# Nanobody edits against a bacterial thioesterase family protein

Target, a bacterial thioesterase family protein: MNRIEAIKNNPSIDVETVIELIDTLYDYHPVDFKNGEVSNAAGTNDITCKLFAFAKLNDFTQEQTLACFGHYYQDVLNTPDADDHQNIRNFMQHSWGGVSFSGTALTEK

Starting nanobody, numbered sequentially along the chain: EVQLVESGGGLVQAGGSLRLSCAASGSISNSFEMRWYRQAPGKQRELVASIFSNGNTKYVDSVKGRFTISRDNAENTLYLQMNSLKPEDTAVYYCWDLRNIEGNTKYWGQGTQVTVSS

Every structure and outcome here reflects a computed view of the interface, not a laboratory measurement.

1. The first candidate is Ile101→Val, in CDR3, where the isoleucine rests against target Ile47 and Tyr72. The edit likely disfavors complex formation, and the starting design remains the current lead. The variant cannot be placed reliably on the target. Valine is one carbon smaller, so it may underfill this hydrophobic patch.

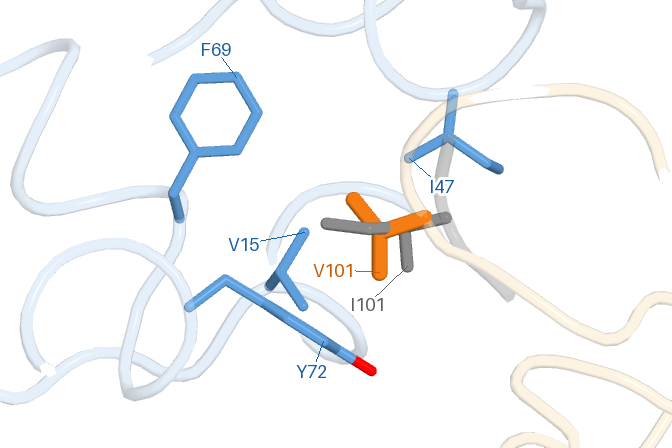
Ile101→Val, with the old side chain gray, the new one orange, and target Val15, Ile47, Phe69 and Tyr72 blue. Here and below, any dashes link polar atoms that lie close in one sampled model; only those that persist from model to model count as bonds in the text.

2. Asn56→Ile changes a CDR2 residue that only grazes target Thr17 and Glu20. This variant is predicted to engage the target more strongly than the current lead, and replaces it. Ile56 sits against both helix residues, probably because a branched, nonpolar side chain suits the threonine methyl group and the carbon stem of the glutamate.

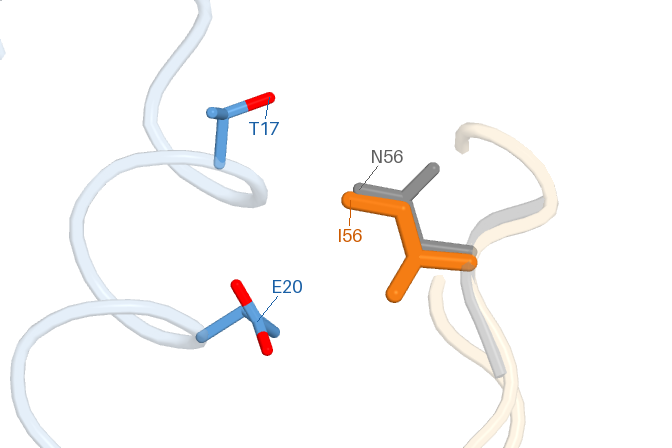
Asn56→Ile beside target Thr17 and Glu20.

3. This candidate is Phe52→Tyr + Asn54→Ser + Leu98→Val + Glu102→Met. In CDR2, Phe52 covers target Glu16, Ile19 and Glu20, and Asn54 hydrogen-bonds to target Asp14. In CDR3, Leu98 meets target Ile47, while Glu102 lies against target His85 and bonds to the Gln86 backbone. Calculations indicate that the set strongly disfavors complex formation, so it is dropped. No dependable binding mode emerges. Lost hydrogen bonds and altered packing could both contribute.

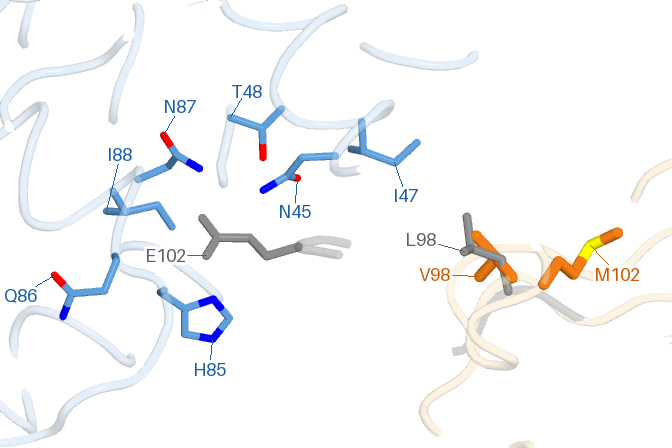
Glu102→Met + Leu98→Val, overlaid on the earlier pose, near target Ile47, His85 and Gln86.

4. Next is Phe52→Val + Lys58→Leu + Gly103→Ser + Asn104→Lys. Phe52 lies on the target helix, and Lys58 touches target Glu20 and hydrogen-bonds to Thr24. Gly103 and Asn104 bond to the target stretch from Gly43 to Asp46. The interface is likely far worse than that of the current lead, which stays. The variant's position is uncertain, but removing the ring at 52 plausibly leaves a gap over the helix.

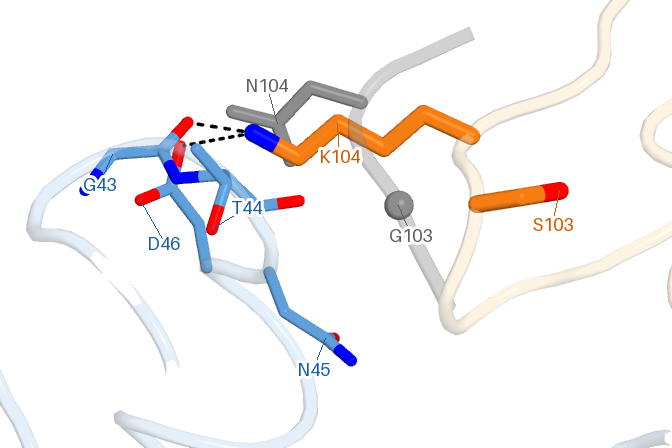
Asn104→Lys + Gly103→Ser with target Gly43, Thr44, Asn45 and Asp46.

5. Glu102→Gly removes the side chain that meets target His85 and the Gln86 backbone. Introducing it is expected to lower binding sharply, and it is not kept. The variant finds no convincing placement. This lone edit shows that position 102 matters, perhaps because glutamate anchors CDR3, perhaps also because glycine loosens the loop.

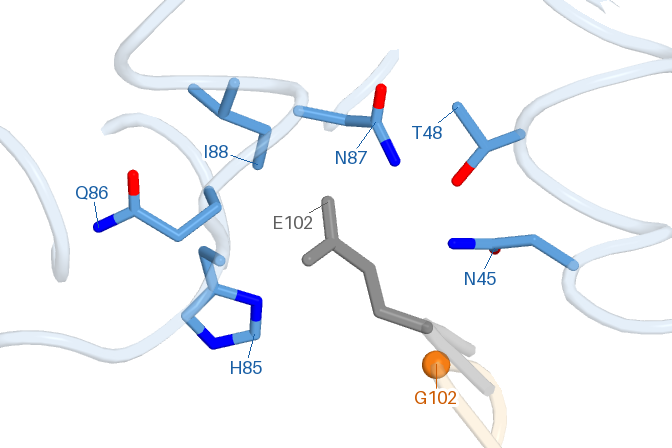
Glu102→Gly, overlaid on the earlier pose, near target His85, Gln86 and Asn87.

6. Asn54→Leu + Leu98→Ile + Glu102→Asp + Lys106→Ser alters the residues facing target Asp14, Ile47, His85 and Asp46, respectively, the last through a salt bridge. The combination likely disfavors complex formation by a wide margin, and the current lead stands. No trustworthy contacts can be read. Aspartate keeps the charge at 102 but may lack the reach, although the other edits could equally be responsible.

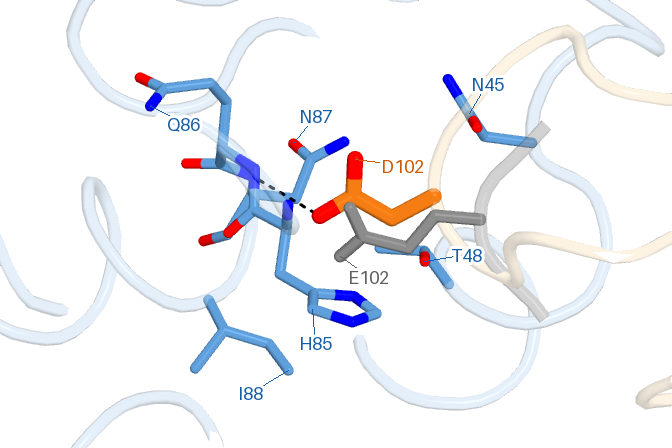
Glu102→Asp with target Thr48, His85, Gln86 and Asn87.

7. Ser53→Arg lengthens a CDR2 residue that hydrogen-bonds to target Glu16. The variant is modelled as engaging the target more strongly and becomes the current lead. Arg53 lies along target Glu16 and His71 and hydrogen-bonds to the histidine, so its reach probably lets it span the two helices. Elsewhere, Phe32 gains target Tyr72 and Ile101 gains target Phe69, while some contacts lapse, including that of Ile56 with target Thr17.

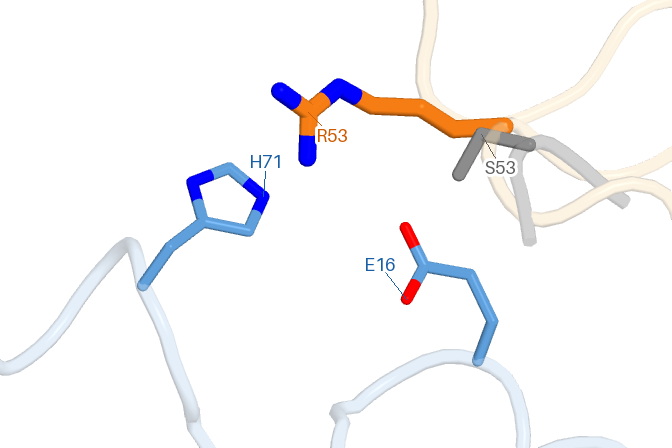
Ser53→Arg with target Glu16 and His71.

8. In Asn30→Asp + Arg53→Tyr + Asn54→Ser, the CDR1 asparagine only brushes target Tyr72, Arg53 bonds to target His71, and Asn54 bonds to target Asp14. Calculations indicate that these edits heavily disfavor complex formation, and they are discarded. Tyr53 still touches target Glu16 and His71, but the hydrogen bonds to His71 and Asp14 are gone, which may explain the decline. Asp30 makes no lasting contact.

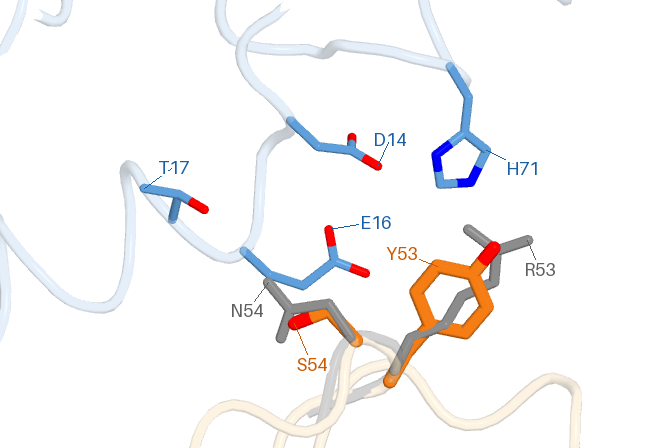
Arg53→Tyr + Asn54→Ser with target Asp14, Glu16, Thr17 and His71.

9. The next candidate is Arg53→Tyr + Asn100→Ala + Lys106→Gly. Arg53 spans target Glu16 and His71, Asn100 skims target Tyr72 and His85, and Lys106 pairs with target Asp46 and the Gly43 backbone. The interface is likely much poorer than that of the current lead, which is retained. No reliable complex is predicted. Tyr53 is shared with the previous candidate and so is a suspect, but it is not tested alone.

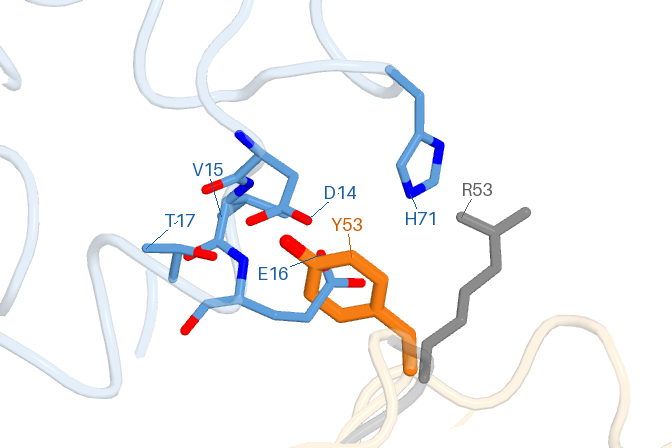
Arg53→Tyr, overlaid on the earlier pose, near target Glu16 and His71.

10. Phe32→Tyr + Asn54→Arg + Gly103→Phe + Lys106→Gln involves every CDR. Phe32 nestles among target Val15, Glu16, Ile19, Ile47 and Tyr72, and the others bond to target Asp14, Asn45 and Asp46, respectively. Introducing the set is predicted to lower binding greatly, so it is dropped. Arg54 forms a salt bridge with target Asp14 and Phe103 meets target Thr44, but Gln106 has no stable partner. Neither Tyr32 nor Phe52 now covers target Ile19, a loss of nonpolar packing that may outweigh the gains.

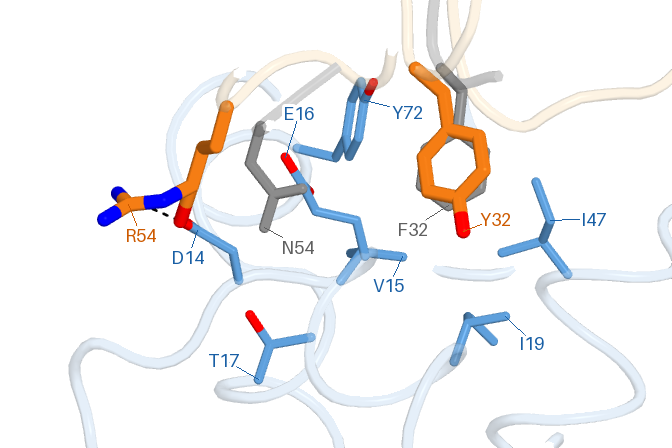
Phe32→Tyr + Asn54→Arg with target Asp14, Glu16, Ile19, Ile47 and Tyr72.

11. In Glu33→Gln + Lys58→Asn + Asn100→Ser + Asn104→Ser, only Lys58 has a firm contact in the current lead, a salt bridge to target Asp23. Asn100 skims target Tyr72 and His85. The edits likely favor complex formation, and all are carried forward. The new residues touch the target lightly at most, so their contacts do not explain the gain. The effect may be indirect, since Phe52 regains target Glu20 and Glu102 bonds to target Thr48, though Phe32 leaves target Tyr72.

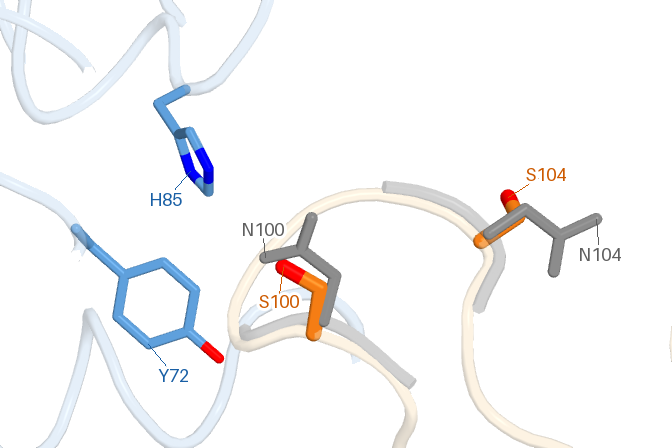
Asn100→Ser + Asn104→Ser with target Tyr72 and His85.

12. Phe32→Asn + Phe52→Leu + Ile56→Phe changes both rings lying over target Glu16 and Ile19, along with the isoleucine against target Glu20. The variant is predicted to engage the target far less strongly than the current lead and is set aside. Its placement is unresolved. Losing both rings probably strips away much of the hydrophobic contact, and the bulkier Phe56 may also fit poorly.

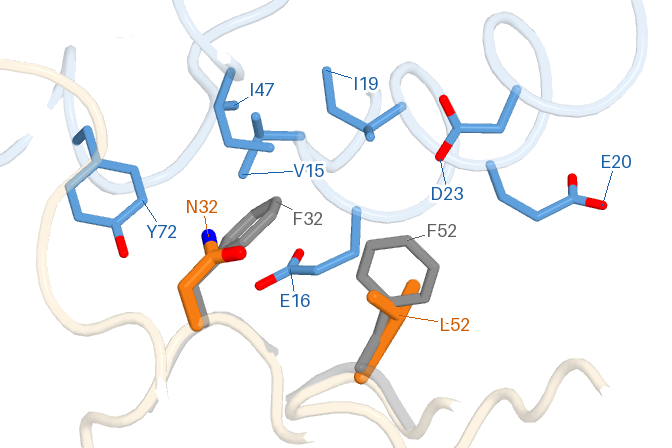
Phe32→Asn + Phe52→Leu, overlaid on the earlier pose, near target Glu16, Ile19, Glu20 and Ile47.

13. Phe52→Tyr + Arg53→Met + Asn54→Ile + Asn58→Pro rewrites the CDR2 face that contacts target Asp14, Glu16, Ile19, Glu20 and His71. Calculations indicate that it strongly disfavors complex formation, and the current lead is unchanged. Tyr52 keeps the old ring's partners and Pro58 meets target Glu20. However, Met53 loses target His71, Ile54 cannot hydrogen-bond to target Asp14, and Phe32 slips off target Ile19. Nonpolar side chains may be poor substitutes along this polar edge.

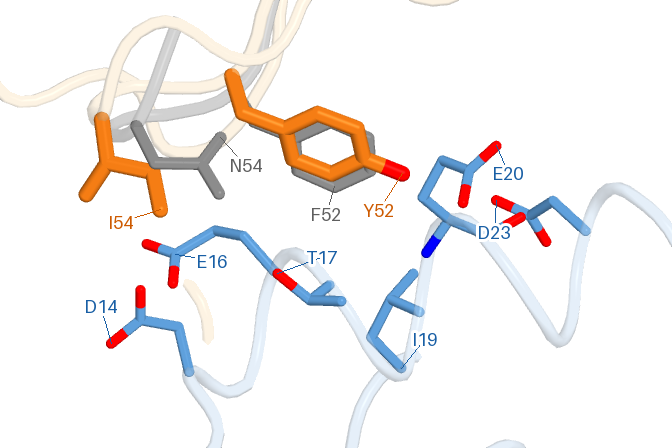
Phe52→Tyr + Asn54→Ile with target Asp14, Glu16, Ile19 and Glu20.

14. Gly103→Ser adds a small side chain where the binder backbone hydrogen-bonds to target Asn45. The interface is likely about equal to that of the current lead, which stays. Ser103 rests on target Thr44 instead, and Glu102 exchanges its bonds to target Thr48 and Asn87 for one to His85. These gains and losses appear to cancel.

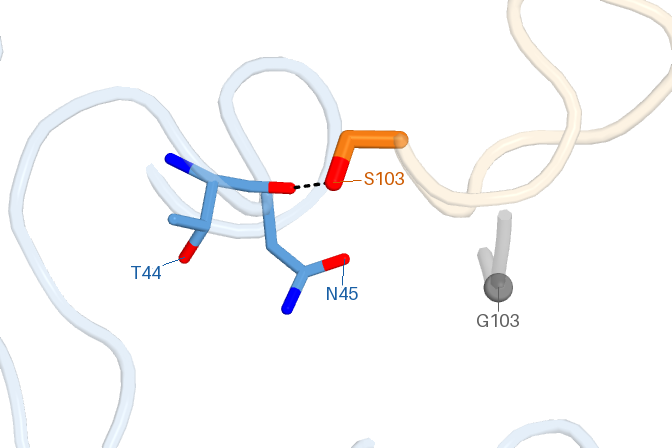
Gly103→Ser with target Thr44 and Asn45, the old binder overlaid on the new pose.

15. In Ser29→Ala + Gly103→Ser + Lys106→Ala, Ser29 of CDR1 has no regular partner, Gly103 bonds to target Asn45, and Lys106 holds target Asp46 and the Gly43 backbone. Introducing these edits is expected to raise binding, and the candidate becomes the current lead. Neither alanine makes a lasting contact, and Ser103 only grazes target Thr44. The binder may be seated better overall: Ile56 regains target Thr17, the Ile101 backbone bonds to target Tyr72, and Glu102 again switches its bonding to target His85. No single edit can be credited.

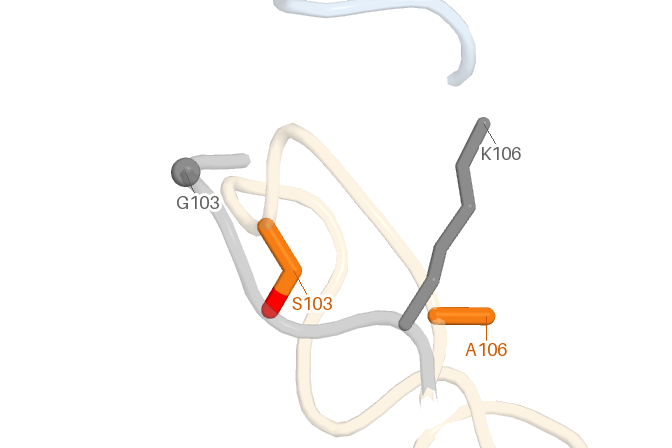
Gly103→Ser + Lys106→Ala, the old binder overlaid on the new pose, with no target residue near enough to draw.

16. Ser103→Thr adds a methyl group to a residue in light contact with target Thr44. The edit likely disfavors complex formation and is not kept. Thr103 touches that residue just as lightly, and its neighbors Glu102 and Ser104 even gain hydrogen bonds to the target backbone. The contacts do not account for this result.

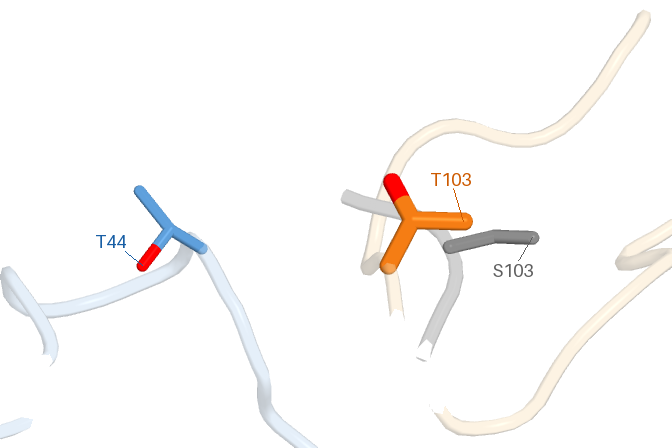
Ser103→Thr beside target Thr44.

The best design overall is candidate 15, which has a confidently predicted interface and ranks far above the start. It carries Ser29→Ala + Glu33→Gln + Ser53→Arg + Asn56→Ile + Lys58→Asn + Asn100→Ser + Gly103→Ser + Asn104→Ser + Lys106→Ala.

Final sequence: EVQLVESGGGLVQAGGSLRLSCAASGSIANSFQMRWYRQAPGKQRELVASIFRNGITNYVDSVKGRFTISRDNAENTLYLQMNSLKPEDTAVYYCWDLRSIESSTAYWGQGTQVTVSS

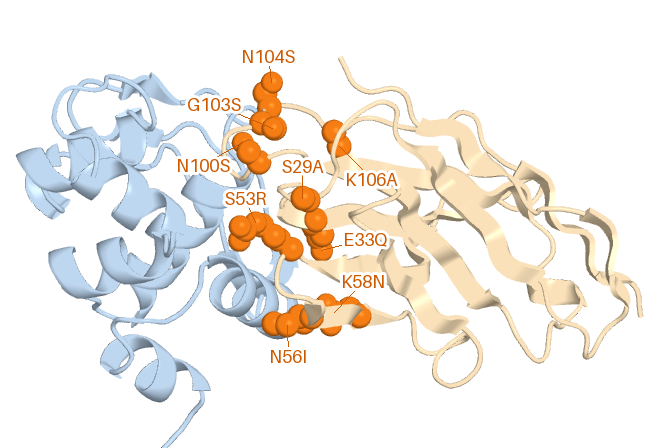
The final complex, with the target pale blue, the binder pale orange, and side chains that differ from the start as orange spheres.

The predictions favor a binder that covers target Val15, Ile19, Ile47, Phe69 and Tyr72 with hydrophobic side chains: phenylalanine at 32 and 52, leucine at 98 and isoleucine at 101. Isoleucine at 56 extends that packing to target Thr17 and Glu20. Around this core they favor polar residues with suitable reach, namely Arg53 across target Glu16 and His71, Asn54 bonding to target Asp14 and Thr17, and Glu102 against target His85. Single edits support the choices at 53, 56, 101 and 102, while those at 32, 52, 54 and 98 rest on contacts and combined edits.

The predictions disfavor valine at binder position 101, glycine at 102 and threonine at 103, where glycine or serine fares better. Every combination that replaces Phe32, Phe52, Arg53, Asn54 or Leu98 also ranks far lower. By contrast, the salt bridges from Lys58 and Lys106 to target Asp23 and Asp46 appear dispensable, at least while the hydrophobic core and its polar anchors stay in place.